Editing an antibody Fv against a Pseudomonas DUF3077 domain-containing protein

Target sequence: MPLAPLDEQLRTTLHDASLNNQVACITLVSAAQKIDDEELCEALFRTVAILRSDAERLAALAREASRGRIRRKP

Starting Fv, with heavy (HC) and light (LC) chains each numbered sequentially: VH: QVQLVQSGAEVKKPGASVKVSCKVSGYTVSSAGIHWVRQAPGKGLEWMGGFNLYIGEIIYAQKFQGRVTMTEDTSTDTAYMELSSLRSEDTAVYYCATLGFGYVSEDGRYPWGQGTLVTVSS VL: QSVVTQPPSVSAAPGQKVTISCSGSSSKTGSYLASWYQQLPGTAPKLLIYDYNQRASGIPDRFSGSKSGTSATLGITGLQTGDEADYYCGTLYLKSLVIVFGGGTKLTVL

Structure prediction before any mutation:
Amino acid sequence: MPLAPLDEQLRTTLHDASLNNQVACITLVSAAQKIDDEELCEALFRTVAILRSDAERLAALAREASRGRIRRKP
Amino acid sequence: QVQLVQSGAEVKKPGASVKVSCKVSGYTVSSAGIHWVRQAPGKGLEWMGGFNLYIGEIIYAQKFQGRVTMTEDTSTDTAYMELSSLRSEDTAVYYCATLGFGYVSEDGRYPWGQGTLVTVSS
Amino acid sequence: QSVVTQPPSVSAAPGQKVTISCSGSSSKTGSYLASWYQQLPGTAPKLLIYDYNQRASGIPDRFSGSKSGTSATLGITGLQTGDEADYYCGTLYLKSLVIVFGGGTKLTVL
């Protein structure tokens, strides 16, 4: 069943935010691996862990939106 | 509750392959960060490879590169490890595990599977 | 041949404290994260400590972890006979993303 336009917009927004977090993680890991500062490198990897966890949560919400469990008011 | 449940024990001949499964429940398999660790009888833990949560890719230990393949099936939330060209020194218990790297678990649990004994003998 | 070194064994009496060290070789230098695992006889390993000093859920505070210079340390206070086990550190090297386990430490509670 196709979603209403506003509900499809919600789904794609959540999905795109999830992907943006994943892309950011790739960049942050690359930067962290080029840094000699051990504390900063470790801190960046901890930040990556948080962003990947957020990406998973956003992807789960996008799946709920695709099933109509999260709706937008017109 | 998060669980990792592995396939049963296997007996193999040298030169064969083995494929061990690891059913993930409580997480999606791609978010769990599943690693494969083996332990030969009386020996320590040996990392074989796994899904690195920081980069979202599987990384293999150099020792096993070329004869191990690790895959994940998101439709069944199952991870697999296939080891080819088996030798007697590959006799070990094979674990799938979450090792506590990369994922911030909300419940603080990082389970290991129960282990799968693979015996390689002629 | 492990590039991550642990003492092969440690022992102490009930109620006492032990520490177990974990260090990488110089050829693997660079930032790494460390985790600690307990393996009771005949069982699968269990995560105790991740990210140097964070206790996994359900682990009593008698278990602690710390970073000391270029090494990680597991501390166990108030030793109990049920703490008799093999203890492994696992390291994740941040430049290569390779994980290396230490050789393990057998704890005996006398």

All structures and binding effects here are computed predictions, not measurements.

1. Would you expect HC I55W with HC V104A to help this binder engage the target? Prediction: No, they should greatly hinder engagement. In the starting design, HC Ile55 rests against target Val29, and HC Val104 grazes target Ser53. The mutant cannot be placed reliably on the target. Tryptophan may be too bulky here, but the two edits cannot be judged separately.

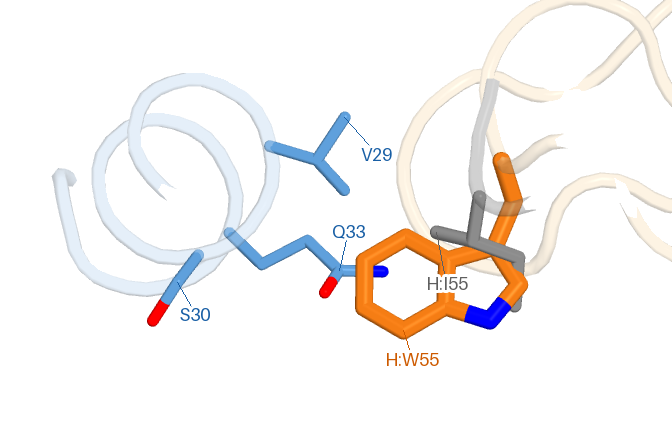
HC I55W beside target Val29, Ser30 and Gln33, with the old side chain gray, the new one orange and target residues blue. In every panel, a dashed line is a polar contact in that particular model; the text follows the consensus of the predictions, so the two can differ.

2. Does pairing HC E106R with LC L33F raise, lower or preserve binding? Prediction: It raises binding. LC Leu33 contacts only target Glu42, whereas the phenylalanine also reaches Phe45 and Arg46, and LC Ser31 gains packing against Glu42. This broader contact may offset the loss of the salt bridge between HC Glu106 and target Arg57. Both edits carry forward.

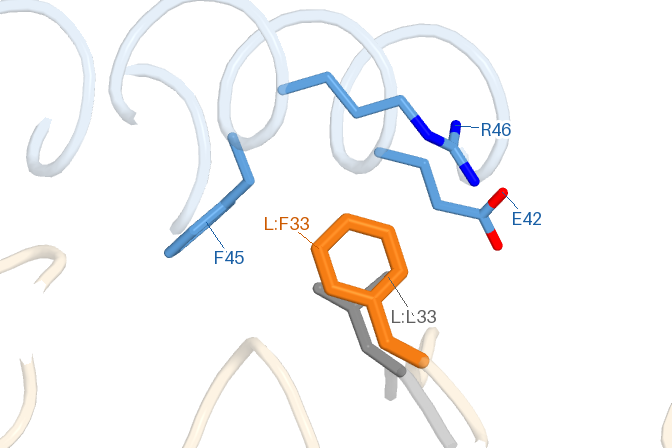
LC L33F with target Glu42, Phe45 and Arg46.

3. How would you rate HC G102L with LC F33E as a modification to binding? Prediction: Very harmful, most likely. No dependable binding arrangement emerges. Glutamate would replace a well-packed ring with a negative charge near target Glu42, while leucine may crowd the spot where HC Gly102 skims target Ala49.

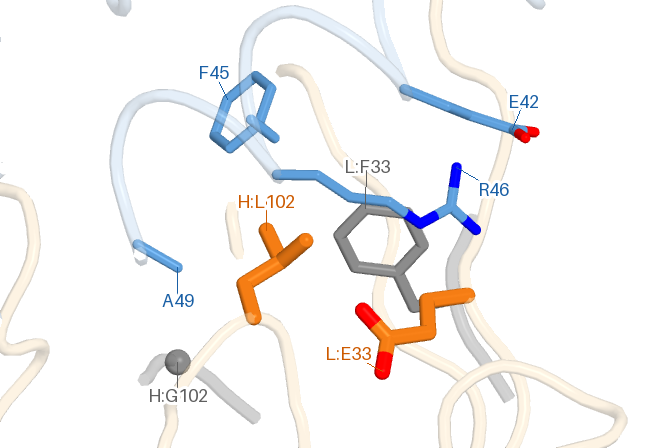
LC F33E and HC G102L laid onto the earlier pose, with target Glu42, Phe45, Arg46 and Ala49.

4. What do LC K95I and LC L97S do to the strength of the complex? Prediction: They weaken it greatly. LC Lys95 hydrogen-bonds to the target backbone at Ala32, Gln33 and Ile35, where a helix ends. Isoleucine has no side-chain amine and keeps only the main-chain bond to Gln33. Serine, meanwhile, gives up the nonpolar contact between LC Leu97 and target Phe45.

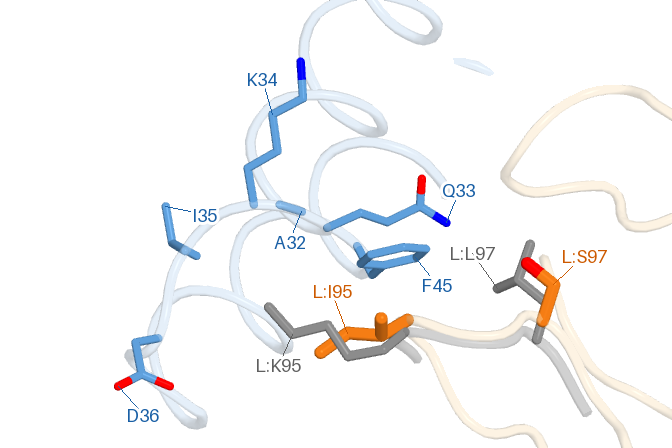
LC K95I and LC L97S with target Ala32 through Asp36 and Phe45.

5. Would you expect LC Y32W with LC F33K to help engagement? Prediction: No, they should hinder it severely. Either ring at LC position 32 only brushes target Glu42. The lysine loses the packing of LC Phe33, and the salt bridge from LC Asp51 to target Arg46 disappears, perhaps because an added positive charge disturbs that pair.

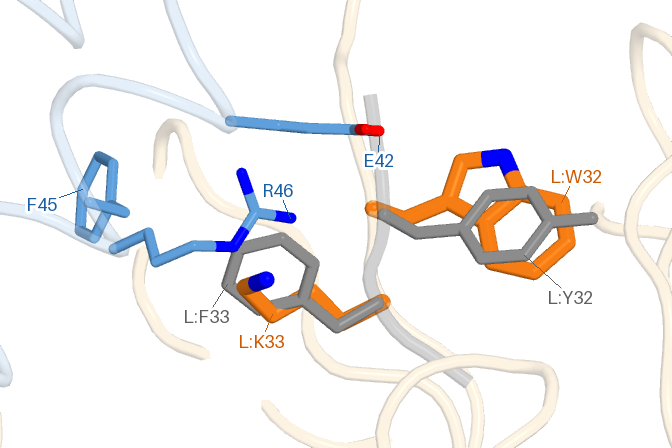
LC F33K and LC Y32W with target Glu42, Phe45 and Arg46.

6. Do HC Y103P, LC F33S and LC L92H raise, lower or preserve binding? Prediction: They lower it sharply. The binder sits differently, with HC Pro103 against target Ile26, whereas the tyrosine lies against Ser53. The small serine loses the contacts of LC Phe33, and LC position 92 makes no lasting contact either way. Proline may reshape its loop, compounding the lost packing.

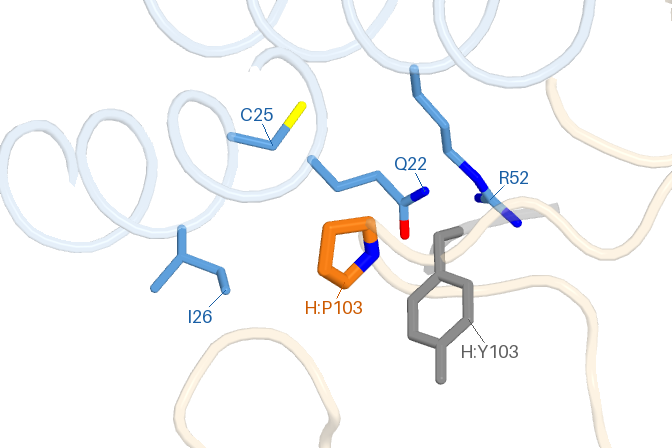
HC Y103P, with the old binder laid onto the new pose, beside target Gln22, Cys25, Ile26 and Arg52.

7. How would you rate LC S31L, LC D51E and LC L94D together? Prediction: Very harmful, most likely. The mutant's position on the target is uncertain. Aspartate would put a charge where LC Leu94 nestles against target Cys41, Glu42 and Phe45. The other edits may disturb the hydrogen bond from LC Ser31 to the target's Glu38 backbone and the salt bridge from LC Asp51 to target Arg46.

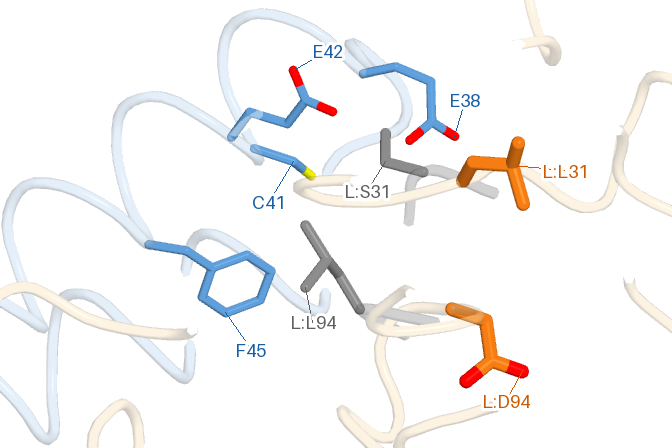
LC L94D and LC S31L with target Glu38, Cys41, Glu42 and Phe45.

8. What do LC S27H and LC D51Y do to the strength of the complex? Prediction: They weaken it. LC Tyr51 still leans on target Arg46 but, being uncharged, cannot keep the salt bridge. LC position 27 loses a faint contact with target Glu38. Elsewhere, HC Tyr54 gains a backbone hydrogen bond to target Arg52, while HC Arg106 comes up against the like-charged target Arg57.

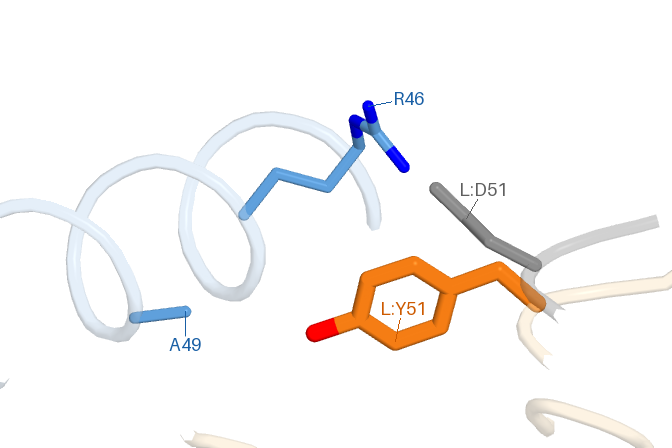
LC D51Y with target Arg46 and Ala49.

9. Would you expect HC S31D, LC F33M and LC L97K to help engagement? Prediction: No, they should hinder it badly. No convincing complex is modelled. LC Phe33 and LC Leu97 both cover target Phe45, a nonpolar ring that probably suits lysine poorly. HC Asp31 may also repel nearby target Glu56.

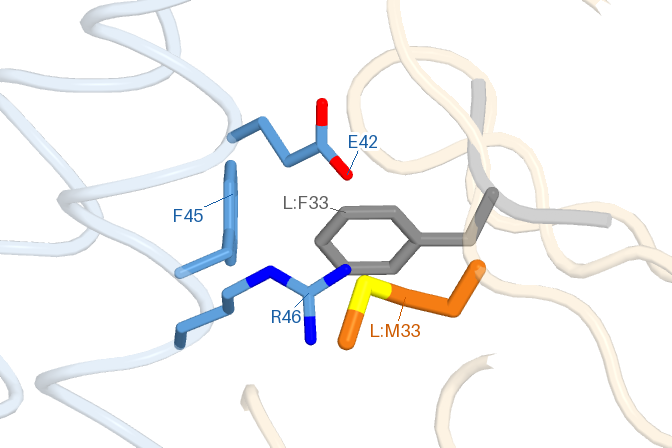
LC F33M with target Glu42, Phe45 and Arg46.

10. Do HC I55V and LC L94F raise, lower or preserve binding? Prediction: They lower it. HC Val55 still meets target Val29, and LC Phe94 still covers target Cys41, Glu42 and Phe45. However, the backbone hydrogen bond from LC position 94 to target Gln33 is lost, as is the packing of LC Ser31 against Glu42. The larger ring may displace its loop.

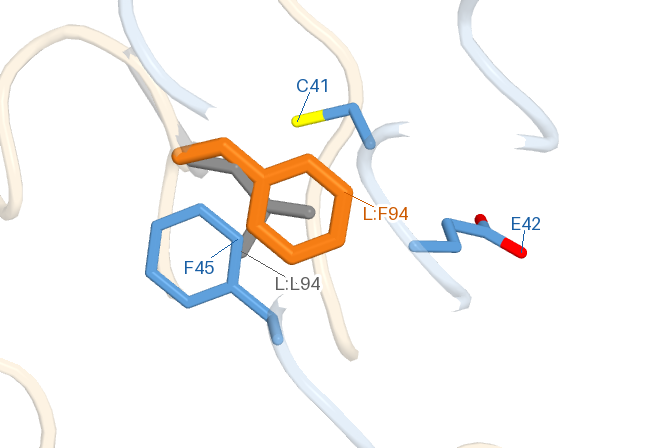
LC L94F with target Cys41, Glu42 and Phe45.

11. How would you rate HC Y54W, LC Y52D and LC K95L together? Prediction: Very harmful, most likely. The mutant has no trustworthy placement. Like isoleucine earlier, leucine lacks the amine with which LC Lys95 bonds to the target backbone. Tryptophan may also fit poorly where HC Tyr54 meets target Phe45 and Val48. LC Tyr52 has only a glancing contact with target Arg46 to lose.

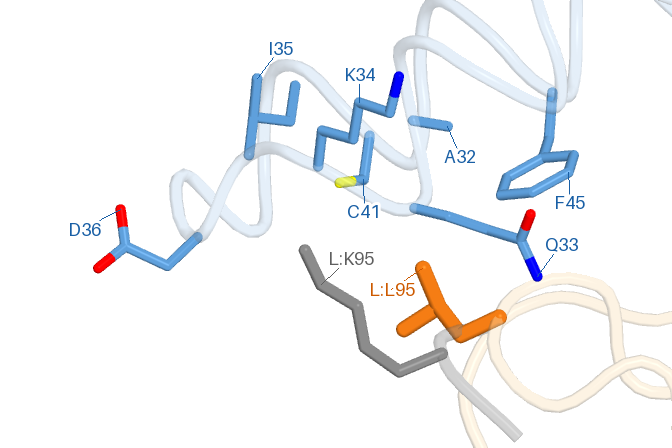
LC K95L with target Ala32 through Asp36, Cys41 and Phe45.

12. What do HC Y103F and LC F33L do to the strength of the complex? Prediction: Nothing notable. Restoring leucine forfeits its position's contacts with target Phe45 and Arg46. HC Phe103 leaves target Ser53, but HC Val104 takes over, and LC Ser31 shifts its packing from target Glu42 to Glu38. These adjustments may compensate, so LC Phe33 does not appear essential. Mutant 2 remains the best design so far.

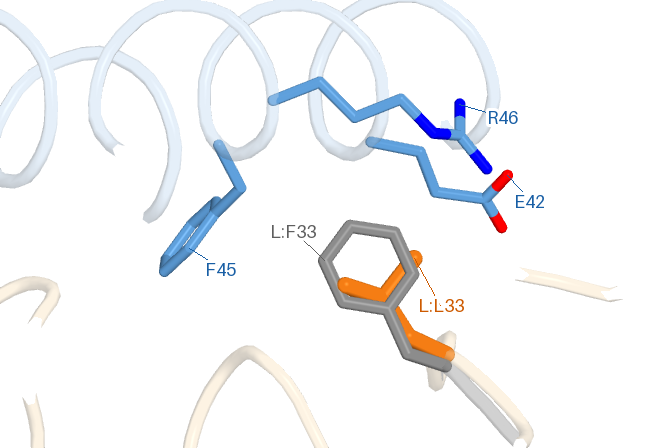
LC F33L with target Glu42, Phe45 and Arg46.

13. Would you expect HC G33A with HC L53F to help engagement? Prediction: Yes, they should help. HC Phe53 keeps the leucine's backbone hydrogen bond to target Arg52 and adds packing against Ala49 and Arg52. HC Tyr54 now reaches Ala49 too. The ring plausibly covers more of the helix, although HC Ala33, which makes no stable contact, could contribute indirectly. Both edits carry forward.

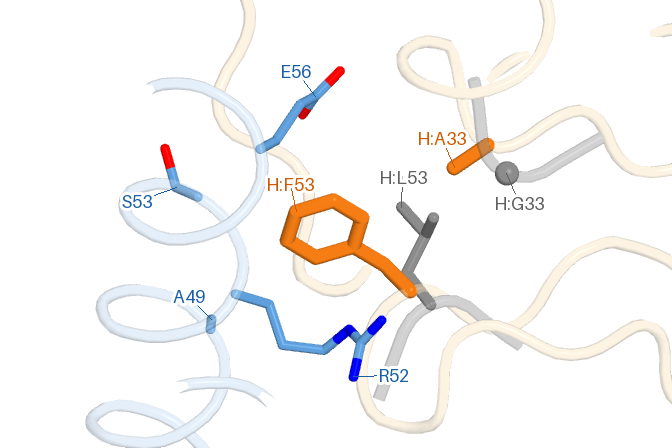
HC L53F and HC G33A with target Ala49, Arg52, Ser53 and Glu56.

14. Do HC S31T, LC Y52H and LC L92H raise, lower or preserve binding? Prediction: They raise it. The edited positions do little to explain why. HC Thr31 loses the serine's hydrogen bond to target Glu56, LC His52 only grazes target Glu42 and Arg46, and LC His92 makes no lasting contact. A new salt bridge from LC Lys67, in the framework, to target Glu38 may contribute. All three edits carry forward.

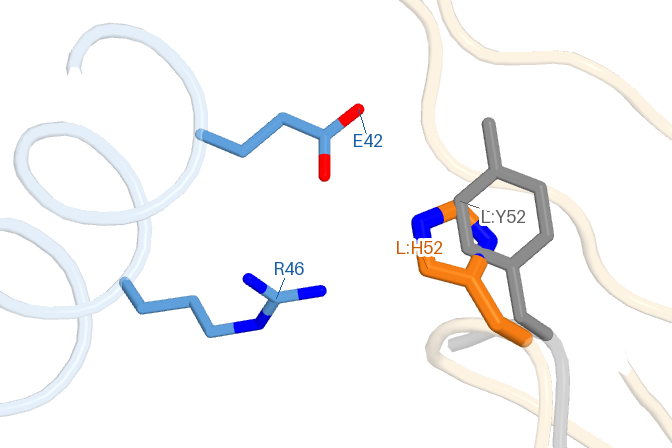
LC Y52H with target Glu42 and Arg46.

15. How would you rate HC D107T with LC G30R? Prediction: Neutral, most likely. Unlike glycine, LC Arg30 reaches target Glu38, though without forming a salt bridge, and LC Ser31 gains contact with target Cys41. HC position 107 stays disengaged. The extra contacts bring no clear benefit, and neither edit is kept.

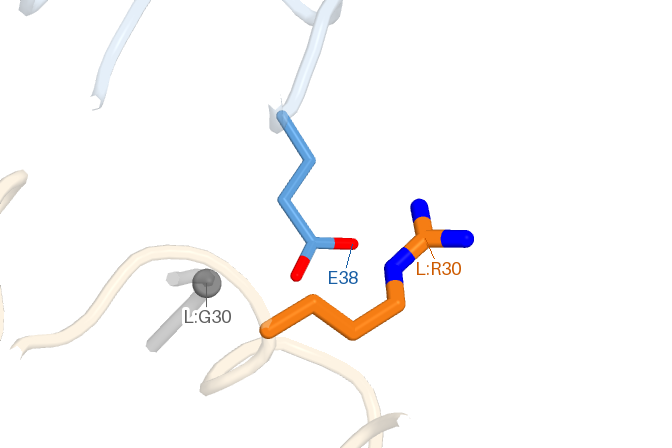
LC G30R beside target Glu38, with the old binder laid onto the new pose.

The best design overall is mutant 14, predicted to bind far better than the starting Fv, with a confidently modelled interface. It carries HC S31T, G33A, L53F and E106R, together with LC L33F, Y52H and L92H.

Final sequence: VH: QVQLVQSGAEVKKPGASVKVSCKVSGYTVSTAAIHWVRQAPGKGLEWMGGFNFYIGEIIYAQKFQGRVTMTEDTSTDTAYMELSSLRSEDTAVYYCATLGFGYVSRDGRYPWGQGTLVTVSS VL: QSVVTQPPSVSAAPGQKVTISCSGSSSKTGSYFASWYQQLPGTAPKLLIYDHNQRASGIPDRFSGSKSGTSATLGITGLQTGDEADYYCGTHYLKSLVIVFGGGTKLTVL

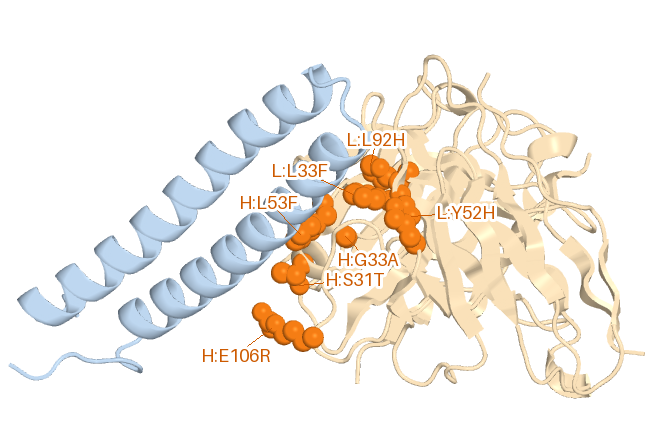
The final complex, with the target pale blue, the binder pale orange and side chains that differ from the start as orange spheres.

Against this target, the predictions favor nonpolar cover around target Phe45, supplied by LC Phe33, LC Leu94, LC Leu97 and HC Tyr54. Leucine can also serve at LC position 33. A ring at HC position 53 extends the cover to target Ala49, Arg52 and Ser53, while aliphatic HC Ile55 meets target Val29. They also favor specific polar anchors: LC Lys95 for the target backbone at Gln33 and Ile35, the LC Leu94 backbone for target Gln33, LC Asp51 for target Arg46, and LC Lys67 for target Glu38 and Glu42.

Because every mutant combines edits, what to avoid is inferred. The predictions disfavor charged or small polar side chains at LC positions 33, 94 and 97, loss of the charge at LC Asp51 or LC Lys95, proline at HC position 103, and extra bulk at LC position 94 or HC positions 54, 55 and 102.